# Reshaping a minibinder against the toxin RelE

The starting design is a 90-residue minibinder that lays its second and third helices against the addiction module toxin RelE from Verrucomicrobiota. The structures here are computed, and every statement about binding is a prediction drawn from a modeled interface rather than a measurement.

Target sequence: MKKPVEIILSTIHVGNVRRVVTLGIDDQDLAKKFLTKLGKDDGRKLQQLTARISRVADHHTYEHETIFNHVGDGLYEFKRPGIRLYAFYDSLGNDHHLILCTSGGTKNNKKEQNADITKAKQLKDRYFKAKADNPDHIVIEEDTP

Starting binder: MTIKEIKEKIKSAKDELSKLSDDLIESLSTNSNDELEDIILGYEVVLDALEDELEKFKGDNPEKYAEIMDLLKEAYKVIAYMDNEIEERQ

This is the structural model for those sequences.
């Protein structure tokens, strides 16, 4: 019997207009792992990225091409020099404005960046497939103690 | 804060960022990339706080609000240009 896909969204920021979560699929949360490693390796870079995440979450109509750029097919990226965090928008239950972070990467060259974007789009597609199949199985977790 | 003071502070920040950007592009900067990123973060914090102050005038003076919001966007475009230059040098 095929096991249902499990989606767990871990909250990393609650802004004035949007909630930002990381996308966990079947016990794998690539964005959370990326942010955890970034914080351990370079806390200043994490702080700088977090400031831009907060600004996107707090404002309705701000132009974001510098910090939250559309990279195609409904995928977006948060940016700092050398760092990308990929994400997309959705609405779920009472949370009408979600940003779901799929995965992070470093900018090395165009081939590697395209591979990172392809992976992020695959994660987005897996999320929407799982949502279409079993919307009641998507869990939003608040910040852990 | 008055709306005039907000505009003046955003204009000052934009001009200072533009000078840093020009120096970086012409290889005249004495700052490391890490130092530049810290300086840019400082301006982002200031600009975000000024944006919060500006929002208080959206209802009362929508035309001036829009004018100053455009100036704010120009400042962030300078930051984006600097980010790209820093990234190209890493």
């Amino acid at each position: 019997m095929k096991k249902p896909v499990e989606i767990i969204l871990s909250t990393i920021h609650v802004g004035n207009v949007r909630r930002v979560v990381t996308l966990g699929i079947d016990d794998q949360d690539l964005a959370k792992k990326f942010l955890t490693k970034l914080g351990k390796d370079d806390g200043r870079k994490l702080q700088q990225l977090t400031a831009r995440i907060s600004r996107v979450a707090d404002h309705h109509t701000y132009e974001h091409e510098t910090i939250f750029n559309h990279v195609g097919d409904g995928l977006y990226e948060f940016k700092r020099p050398g760092i990308r965090l990929y994400a997309f928008y959705d609405s779920l239950g009472n949370d009408h404005h979600l940003i779901l972070c799929t995965s992070g990467g470093t900018k090395n060259n165009k081939k590697e960046q395209n591979a990172d974007i392809t992976k992020a789009k695959q994660l987005k597609d897996r999320y929407f497939k799982a949502k279409a199949d079993n919307p009641d199985h998507i869990v939003i977790e608040e910040d852990t103690p | 804060m008055t709306i005039k003071e907000i505009k003046e502070k955003i204009k000052s920040a934009k001009d200072e960022l533009s000078k840093l950007s020009d120096d970086l592009i012409e290889s005249l900067s004495t700052n490391s990339n890490d130092e530049l990123e810290d300086i840019i973060l400082g301006y982002e914090v200031v600009l975000d706080a000024l944006e919060d102050e500006l929002e208080k005038f959206k209802g009362d003076n929508p035309e001036k609000y829009a004018e100053i919001m455009d100036l704010l966007k120009e400042a962030y475009k300078v930051i984006a240009y600097m980010d790209n230059e820093i990234e190209e040098r890493q």

Along binder helix 2, Glu37 forms a salt bridge with target Arg80, Asp38 with target Arg44, and Glu44 with target Arg52 and Arg55. The binder's Asp48 and Glu51 meet target His59.

On binder helix 3, Tyr76 lies against target Arg55 and Tyr62, Ala80 rests on target Thr66, and Asp83 pairs with target Arg52. The binder's Glu37, Asp83, Ile86 and Glu87 gather around Pro81 in a target loop, with Glu87 also reaching target Arg84 and Lys107. Each step makes substitutions in the parent sequence, the best binder so far.

## Step 1: Positions 79 and 83

With Ile79 to Glu and Asp83 to Gly, both in helix 3, predicted affinity falls sharply. Ile79 only grazes target Arg52, whereas Asp83 forms a salt bridge with it and rests on target Pro81. The variant cannot be placed reliably on the target. Glycine removes the charge and tends to loosen a helix, a plausible cause, though the two substitutions are not separated.

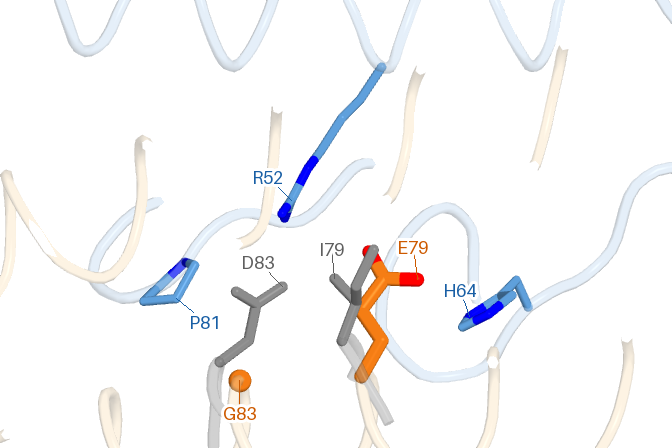
Asp83 to Gly and Ile79 to Glu, with old side chains in gray, new ones in orange, and target Arg52, His64 and Pro81 in blue. These views use one predicted model apiece and draw its polar contacts as dashes; a bond that most other predictions lack is treated as absent in the text.

## Step 2: Positions 37 and 87

Glu37 to Asp and Glu87 to Lys bring a large fall in predicted affinity. In the parent, Glu87 bridges target Arg84 and Lys107 and hydrogen-bonds to the backbone of target Gly82. Lysine would probably be repelled there, and the shorter Asp37 may struggle to reach target Arg80, but there is no dependable model of the variant complex to check.

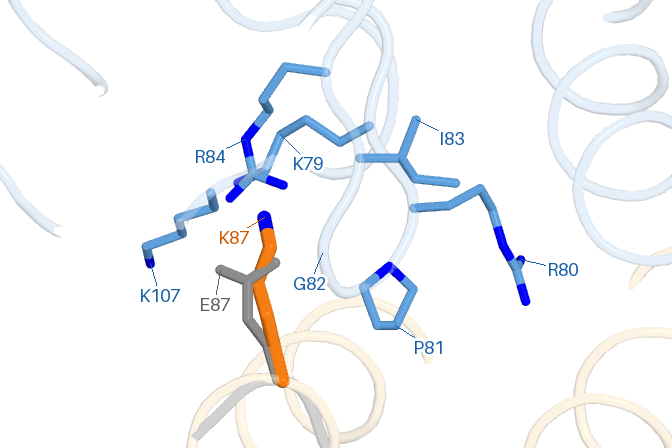
Glu87 to Lys, overlaid on the parent's pose, near target Gly82, Arg84 and Lys107.

## Step 3: Positions 72, 77 and 87

Helix 3 takes Leu72 to Val, Lys77 to Ser and Glu87 to Asn, and predicted affinity falls steeply. No convincing binding mode emerges. Leu72 and Lys77 merely brush target Tyr62 and Thr66, respectively, so suspicion rests on position 87, where a short, neutral asparagine cannot replace glutamate's salt bridges.

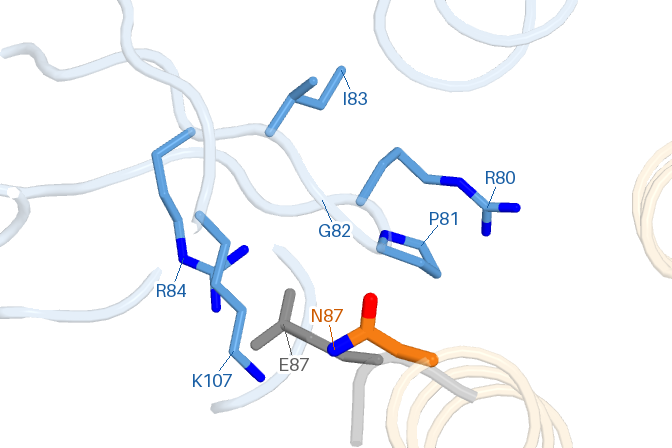
Glu87 to Asn beside target Pro81, Arg84 and Lys107.

## Step 4: Positions 38 and 83

After Asp38 to Trp and Asp83 to Tyr, predicted affinity falls far below the parent's. Asp38 normally pairs with target Arg44 and hydrogen-bonds to target Gln48, while Asp83 pairs with target Arg52. The aromatic rings give up those charges and may crowd the interface, which could explain why the variant's placement becomes uncertain.

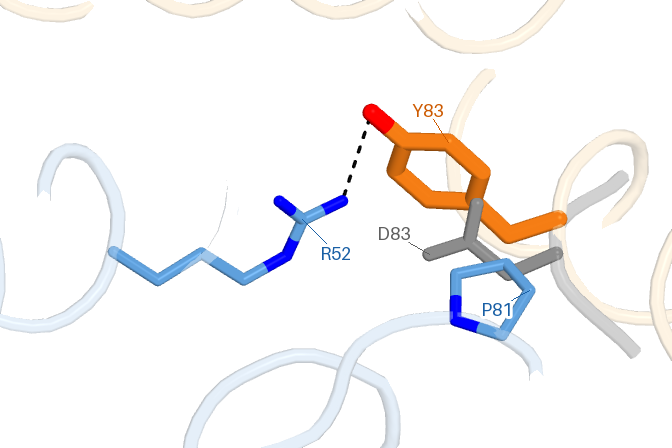
Asp83 to Tyr next to target Arg52 and Pro81.

## Step 5: Positions 44 and 86

Glu44 to Lys comes with Ile86 to Thr, and the fall in predicted affinity is large. The new contacts cannot be read with confidence. Lysine likely puts a positive charge against target Arg52 and Arg55, the glutamate's former partners, while threonine offers target Pro81 less nonpolar surface than isoleucine does.

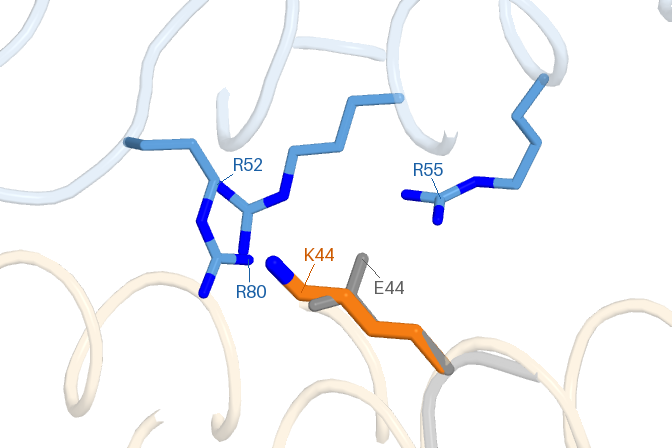
Glu44 to Lys, superposed on the parent's pose, with target Arg52, Arg55 and Arg80.

## Step 6: Positions 37, 41 and 87

Combining Glu37 to Asp, Leu41 to Gln and Glu87 to Leu makes predicted affinity fall heavily. The binder has no well-defined position on the target. Leu41 makes only light contact with target Gln47, Gln48 and Ala51 in the parent. The feature shared with steps 2 and 3 is the loss of Glu87, which suggests its carboxylate matters, although none of these steps changes it alone.

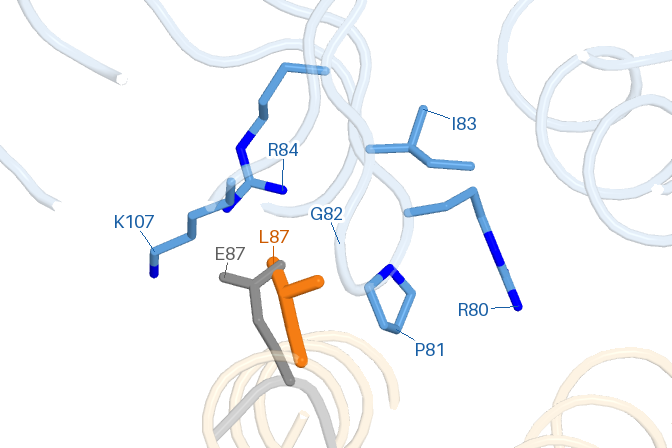
Glu87 to Leu, laid onto the parent's pose, among target Pro81, Arg84 and Lys107.

## Step 7: Position 52

Asp52 to Ser leaves predicted affinity essentially unchanged. Either side chain on helix 2 just skims target His59, so the charge here appears to contribute little. The starting design remains the parent sequence.

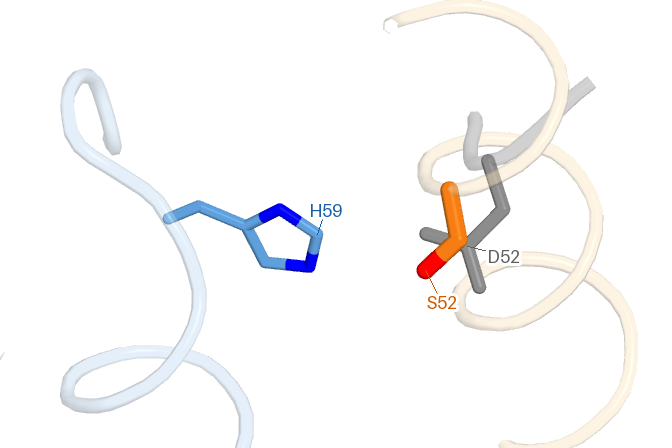
Asp52 to Ser near target His59.

## Step 8: Positions 41 and 76

With Leu41 to Thr and Tyr76 to Glu, predicted affinity falls. Tyr76 offers a broad ring to target Arg55 and Tyr62, whereas Leu41 has only glancing contacts. Glutamate might seem a natural partner for arginine, but it probably cannot replace that packing. The variant's docking is too uncertain to confirm this.

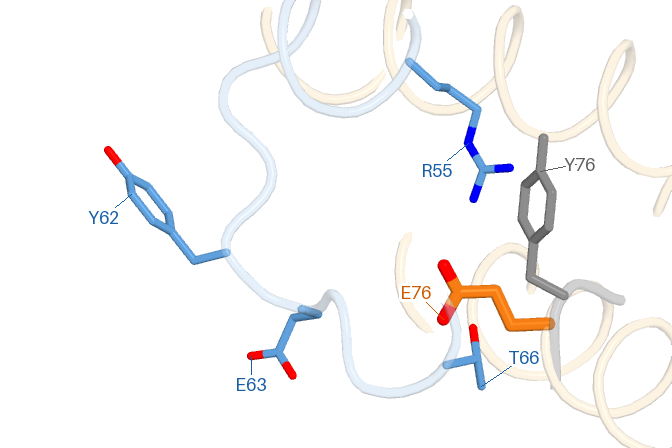
Tyr76 to Glu with target Arg55, Tyr62, Glu63 and Thr66.

## Step 9: Positions 51, 52 and 80

Glu51 to His, Asp52 to Thr and Ala80 to Gly go in together, and predicted affinity rises. His51 keeps the packing against target His59 and adds a hydrogen bond to it. Thr52 still hardly meets that histidine, and Gly80 gives up most of the contact with target Thr66. Elsewhere, binder Glu37 gains a salt bridge to target Arg44.

The new hydrogen bond is an appealing explanation, but its share of the gain is unknown. All three substitutions enter the parent sequence.

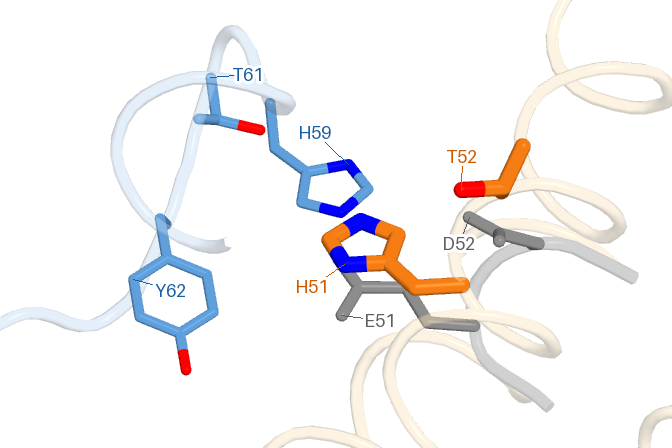
Glu51 to His and Asp52 to Thr beside target His59, Thr61 and Tyr62.

## Step 10: Positions 44 and 90

Glu44 to Ile and Gln90 to Met produce a rise in predicted affinity, and both are kept. Position 44 trades its salt bridges to target Arg52 and Arg55 for packing against target Ala51 and Arg52. Arginine has a nonpolar stem, so a hydrophobic neighbor can plausibly suit it where a positive one would not. At the binder's C-terminus, Met90 settles onto target Pro81 and Gly82, which glutamine only brushed.

Nearby charges rearrange too. Binder Asp34 leaves target Arg44 for target Lys45 and Arg80, coming close to the like charge of target Asp42. Binder Glu37 loses its bridges to target Arg44 and Arg80.

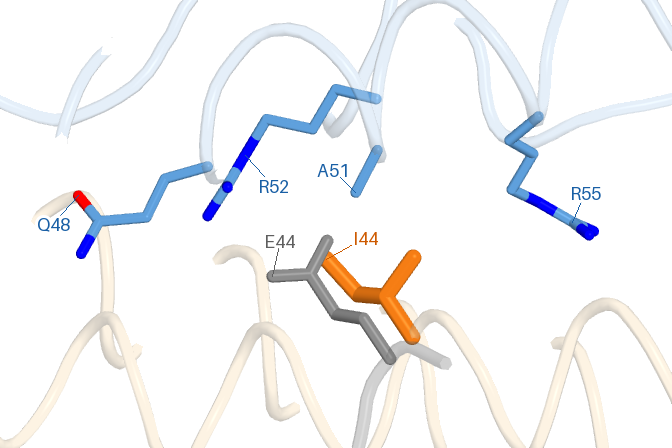
Glu44 to Ile facing target Gln48, Ala51, Arg52 and Arg55.

## Step 11: Positions 41 and 87

When Leu41 to Tyr is paired with Glu87 to Lys, predicted affinity falls sharply. The parent's Glu87 still engages target Gly82, Arg84 and Lys107, and the variant yields no trustworthy complex. As in step 2, charge reversal is the likely problem, though a bulky tyrosine near target Gln47 and Gln48 may contribute.

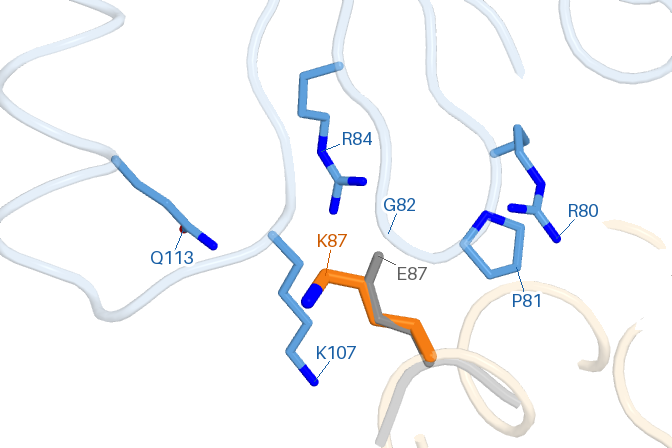
Glu87 to Lys, overlaid on the parent's pose, with target Pro81, Arg84 and Lys107.

## Step 12: Position 37

Glu37 to Lys, on its own, causes a steep fall in predicted affinity. In this parent, Glu37 lies against target Gln48 and Pro81 and pairs with target Arg52. The variant has no reliable placement, but repulsion between lysine and this arginine-rich patch is a reasonable reading.

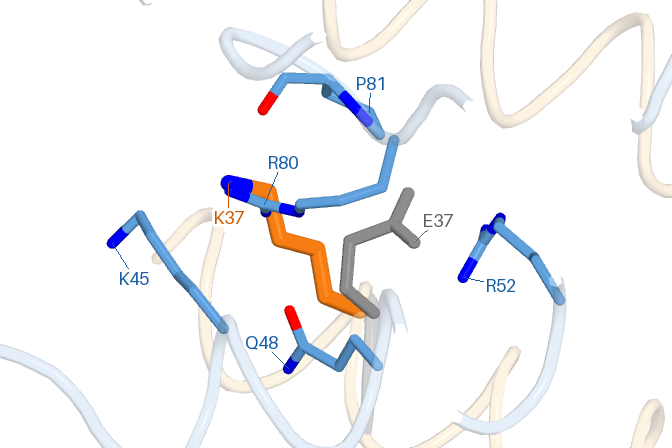
Glu37 to Lys, superposed on the parent's pose, near target Gln48, Arg52, Arg80 and Pro81.

## Step 13: Positions 34 and 86

Following Asp34 to Leu and Ile86 to Val, predicted affinity falls a long way. Leu34, on helix 2, rests against target Arg44 and Lys45 but forfeits the salt bridges to target Lys45 and Arg80. Val86 still meets target Pro81, with a smaller side chain. Other contacts appear, including a bridge from binder Glu35 to target Arg44, so the contacts do not readily explain so large a loss.

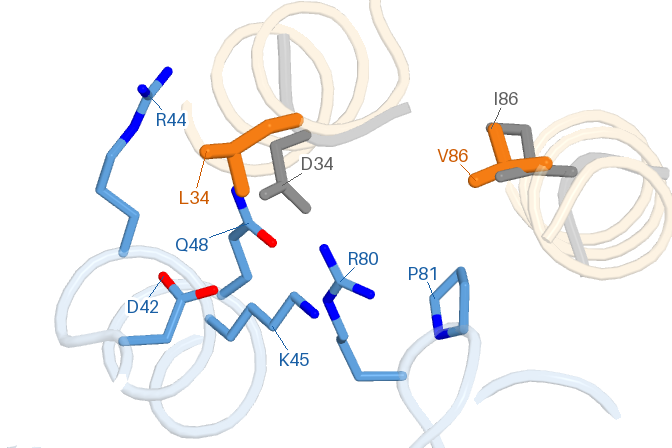
Asp34 to Leu and Ile86 to Val with target Arg44, Lys45, Arg80 and Pro81.

## Step 14: Positions 28 and 37

With Leu28 to Lys and Glu37 to Leu, predicted affinity rises, and both join the parent sequence. Loop position 28 has no lasting contact with the target in either form. Leu37 stays against target Pro81 while losing the bridge to target Arg52. Binder Asp34 sheds its unfavorable approach to target Asp42, along with its bridges to target Lys45 and Arg80.

Read beside step 12, this suggests that position 37 can do without a negative charge but does not tolerate a positive one. The contacts leave the source of the gain unclear.

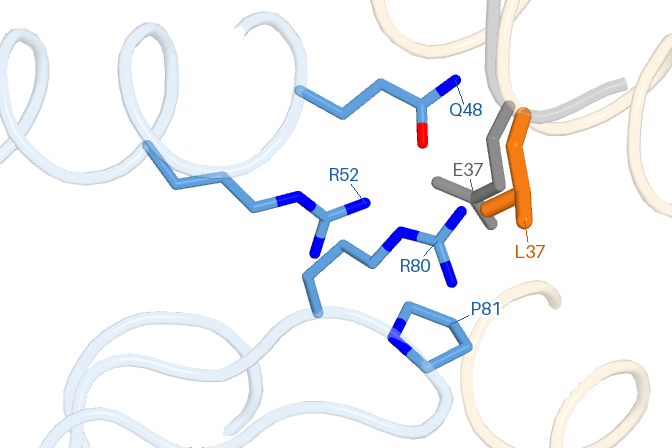
Glu37 to Leu beside target Gln48, Arg52, Arg80 and Pro81.

## Step 15: Positions 44 and 76

Ile44 to Thr and Tyr76 to Pro lead to a large fall in predicted affinity. Thr44 keeps contact with target Ala51 but shifts from target Arg52 to Arg55. Pro76 touches target Glu63 in place of the tyrosine's current partners, target Arg55 and Ile67, and binder Met90 slips off target Gly82. Proline lacks a backbone amide hydrogen, so it may distort helix 3 as well as removing the aromatic surface.

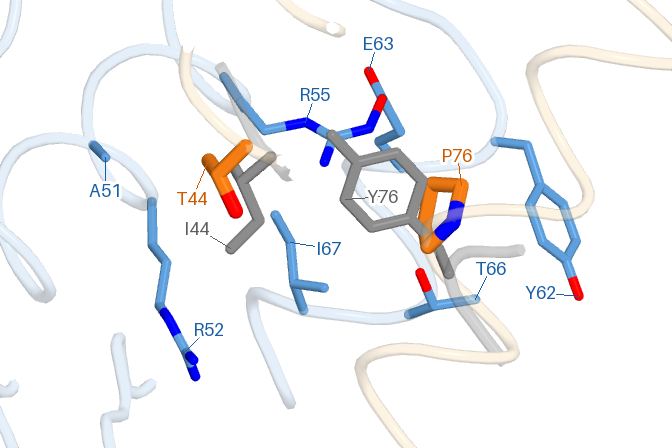
Tyr76 to Pro and Ile44 to Thr with target Ala51, Arg52, Arg55, Glu63 and Ile67.

## Step 16: Positions 48 and 76

The substitutions are Asp48 to Glu and Tyr76 to Trp, and predicted affinity falls steeply. Glu48 keeps the salt bridge to target Arg55 and stays near the like charge of target Asp58, but loses aspartate's packing on that arginine and its hydrogen bond to target His59. Trp76 retains the tyrosine's partners.

Binder His51 also loses a hydrogen bond to target Arg55, and binder Ile44 comes off target Arg52, despite new helix 3 contacts with target His64 and Thr66. The larger side chains may nudge helix 2 out of a close fit.

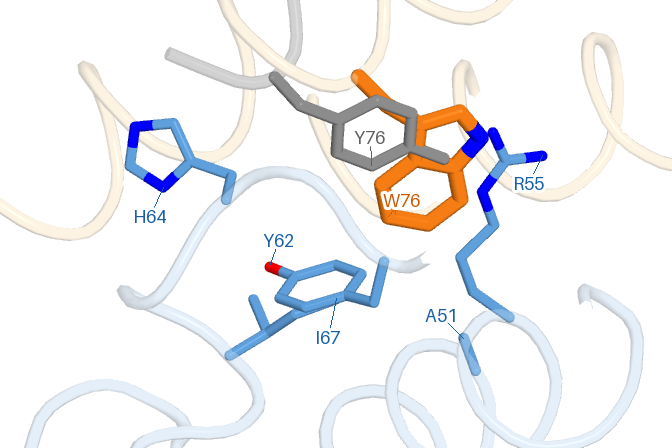
Tyr76 to Trp among target Arg55, Tyr62, His64 and Ile67.

## Step 17: Position 41

Leu41 to Thr is made alone, and predicted affinity rises, so it is kept. Leucine in this parent presses against target Gln47 and Gln48, while threonine contacts just the latter. A small polar side chain may fit more comfortably beside these glutamines. The same substitution was part of the fall in step 8, which points to Tyr76 to Glu as the cause there, although the parent has since changed.

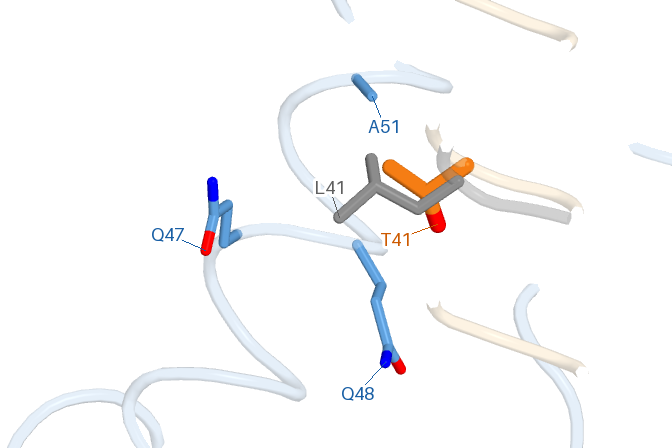
Leu41 to Thr next to target Gln47, Gln48 and Ala51.

## The final design and what RelE favors

The design from step 17 is the best overall, with predicted affinity far above the start. It carries Leu28 to Lys, Glu37 to Leu, Leu41 to Thr, Glu44 to Ile, Glu51 to His, Asp52 to Thr, Ala80 to Gly and Gln90 to Met.

Final binder: MTIKEIKEKIKSAKDELSKLSDDLIESKSTNSNDELLDIITGYIVVLDALHTELEKFKGDNPEKYAEIMDLLKEAYKVIGYMDNEIEERM

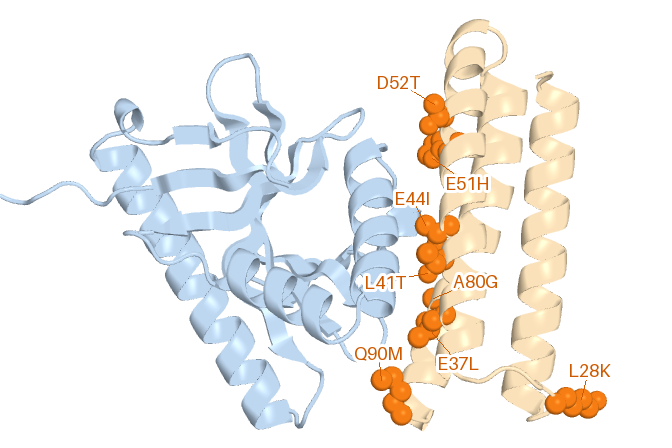
The whole final complex, with the target in pale blue, the binder in pale orange and side chains that differ from the start as orange spheres.

The predictions favor well-placed acids against this basic surface: binder Asp38 at target Arg44, binder Asp48 at target Arg55 and His59, binder Asp83 at target Arg52, and binder Glu87 at target Arg84 and Lys107. Alongside them, they favor nonpolar packing, with binder Leu37, Ile86 and Met90 around target Pro81, and binder Ile44 over target Ala51 and Arg52. The binder's His51 and Tyr76 supply rings that both pack against and hydrogen-bond to target Arg55, with His51 also holding target His59. A small threonine at binder position 41 suits target Gln48.

The predictions argue against lysine at binder positions 37, 44 and 87, against removing the acids at 38, 83 and 87, and against replacing Tyr76 or lengthening Asp48. Of these warnings, only lysine at 37 rests on a lone substitution; the others are inferred from combinations. Overall, the modeled target prefers a binder that mixes selected salt bridges with closely fitting neutral side chains.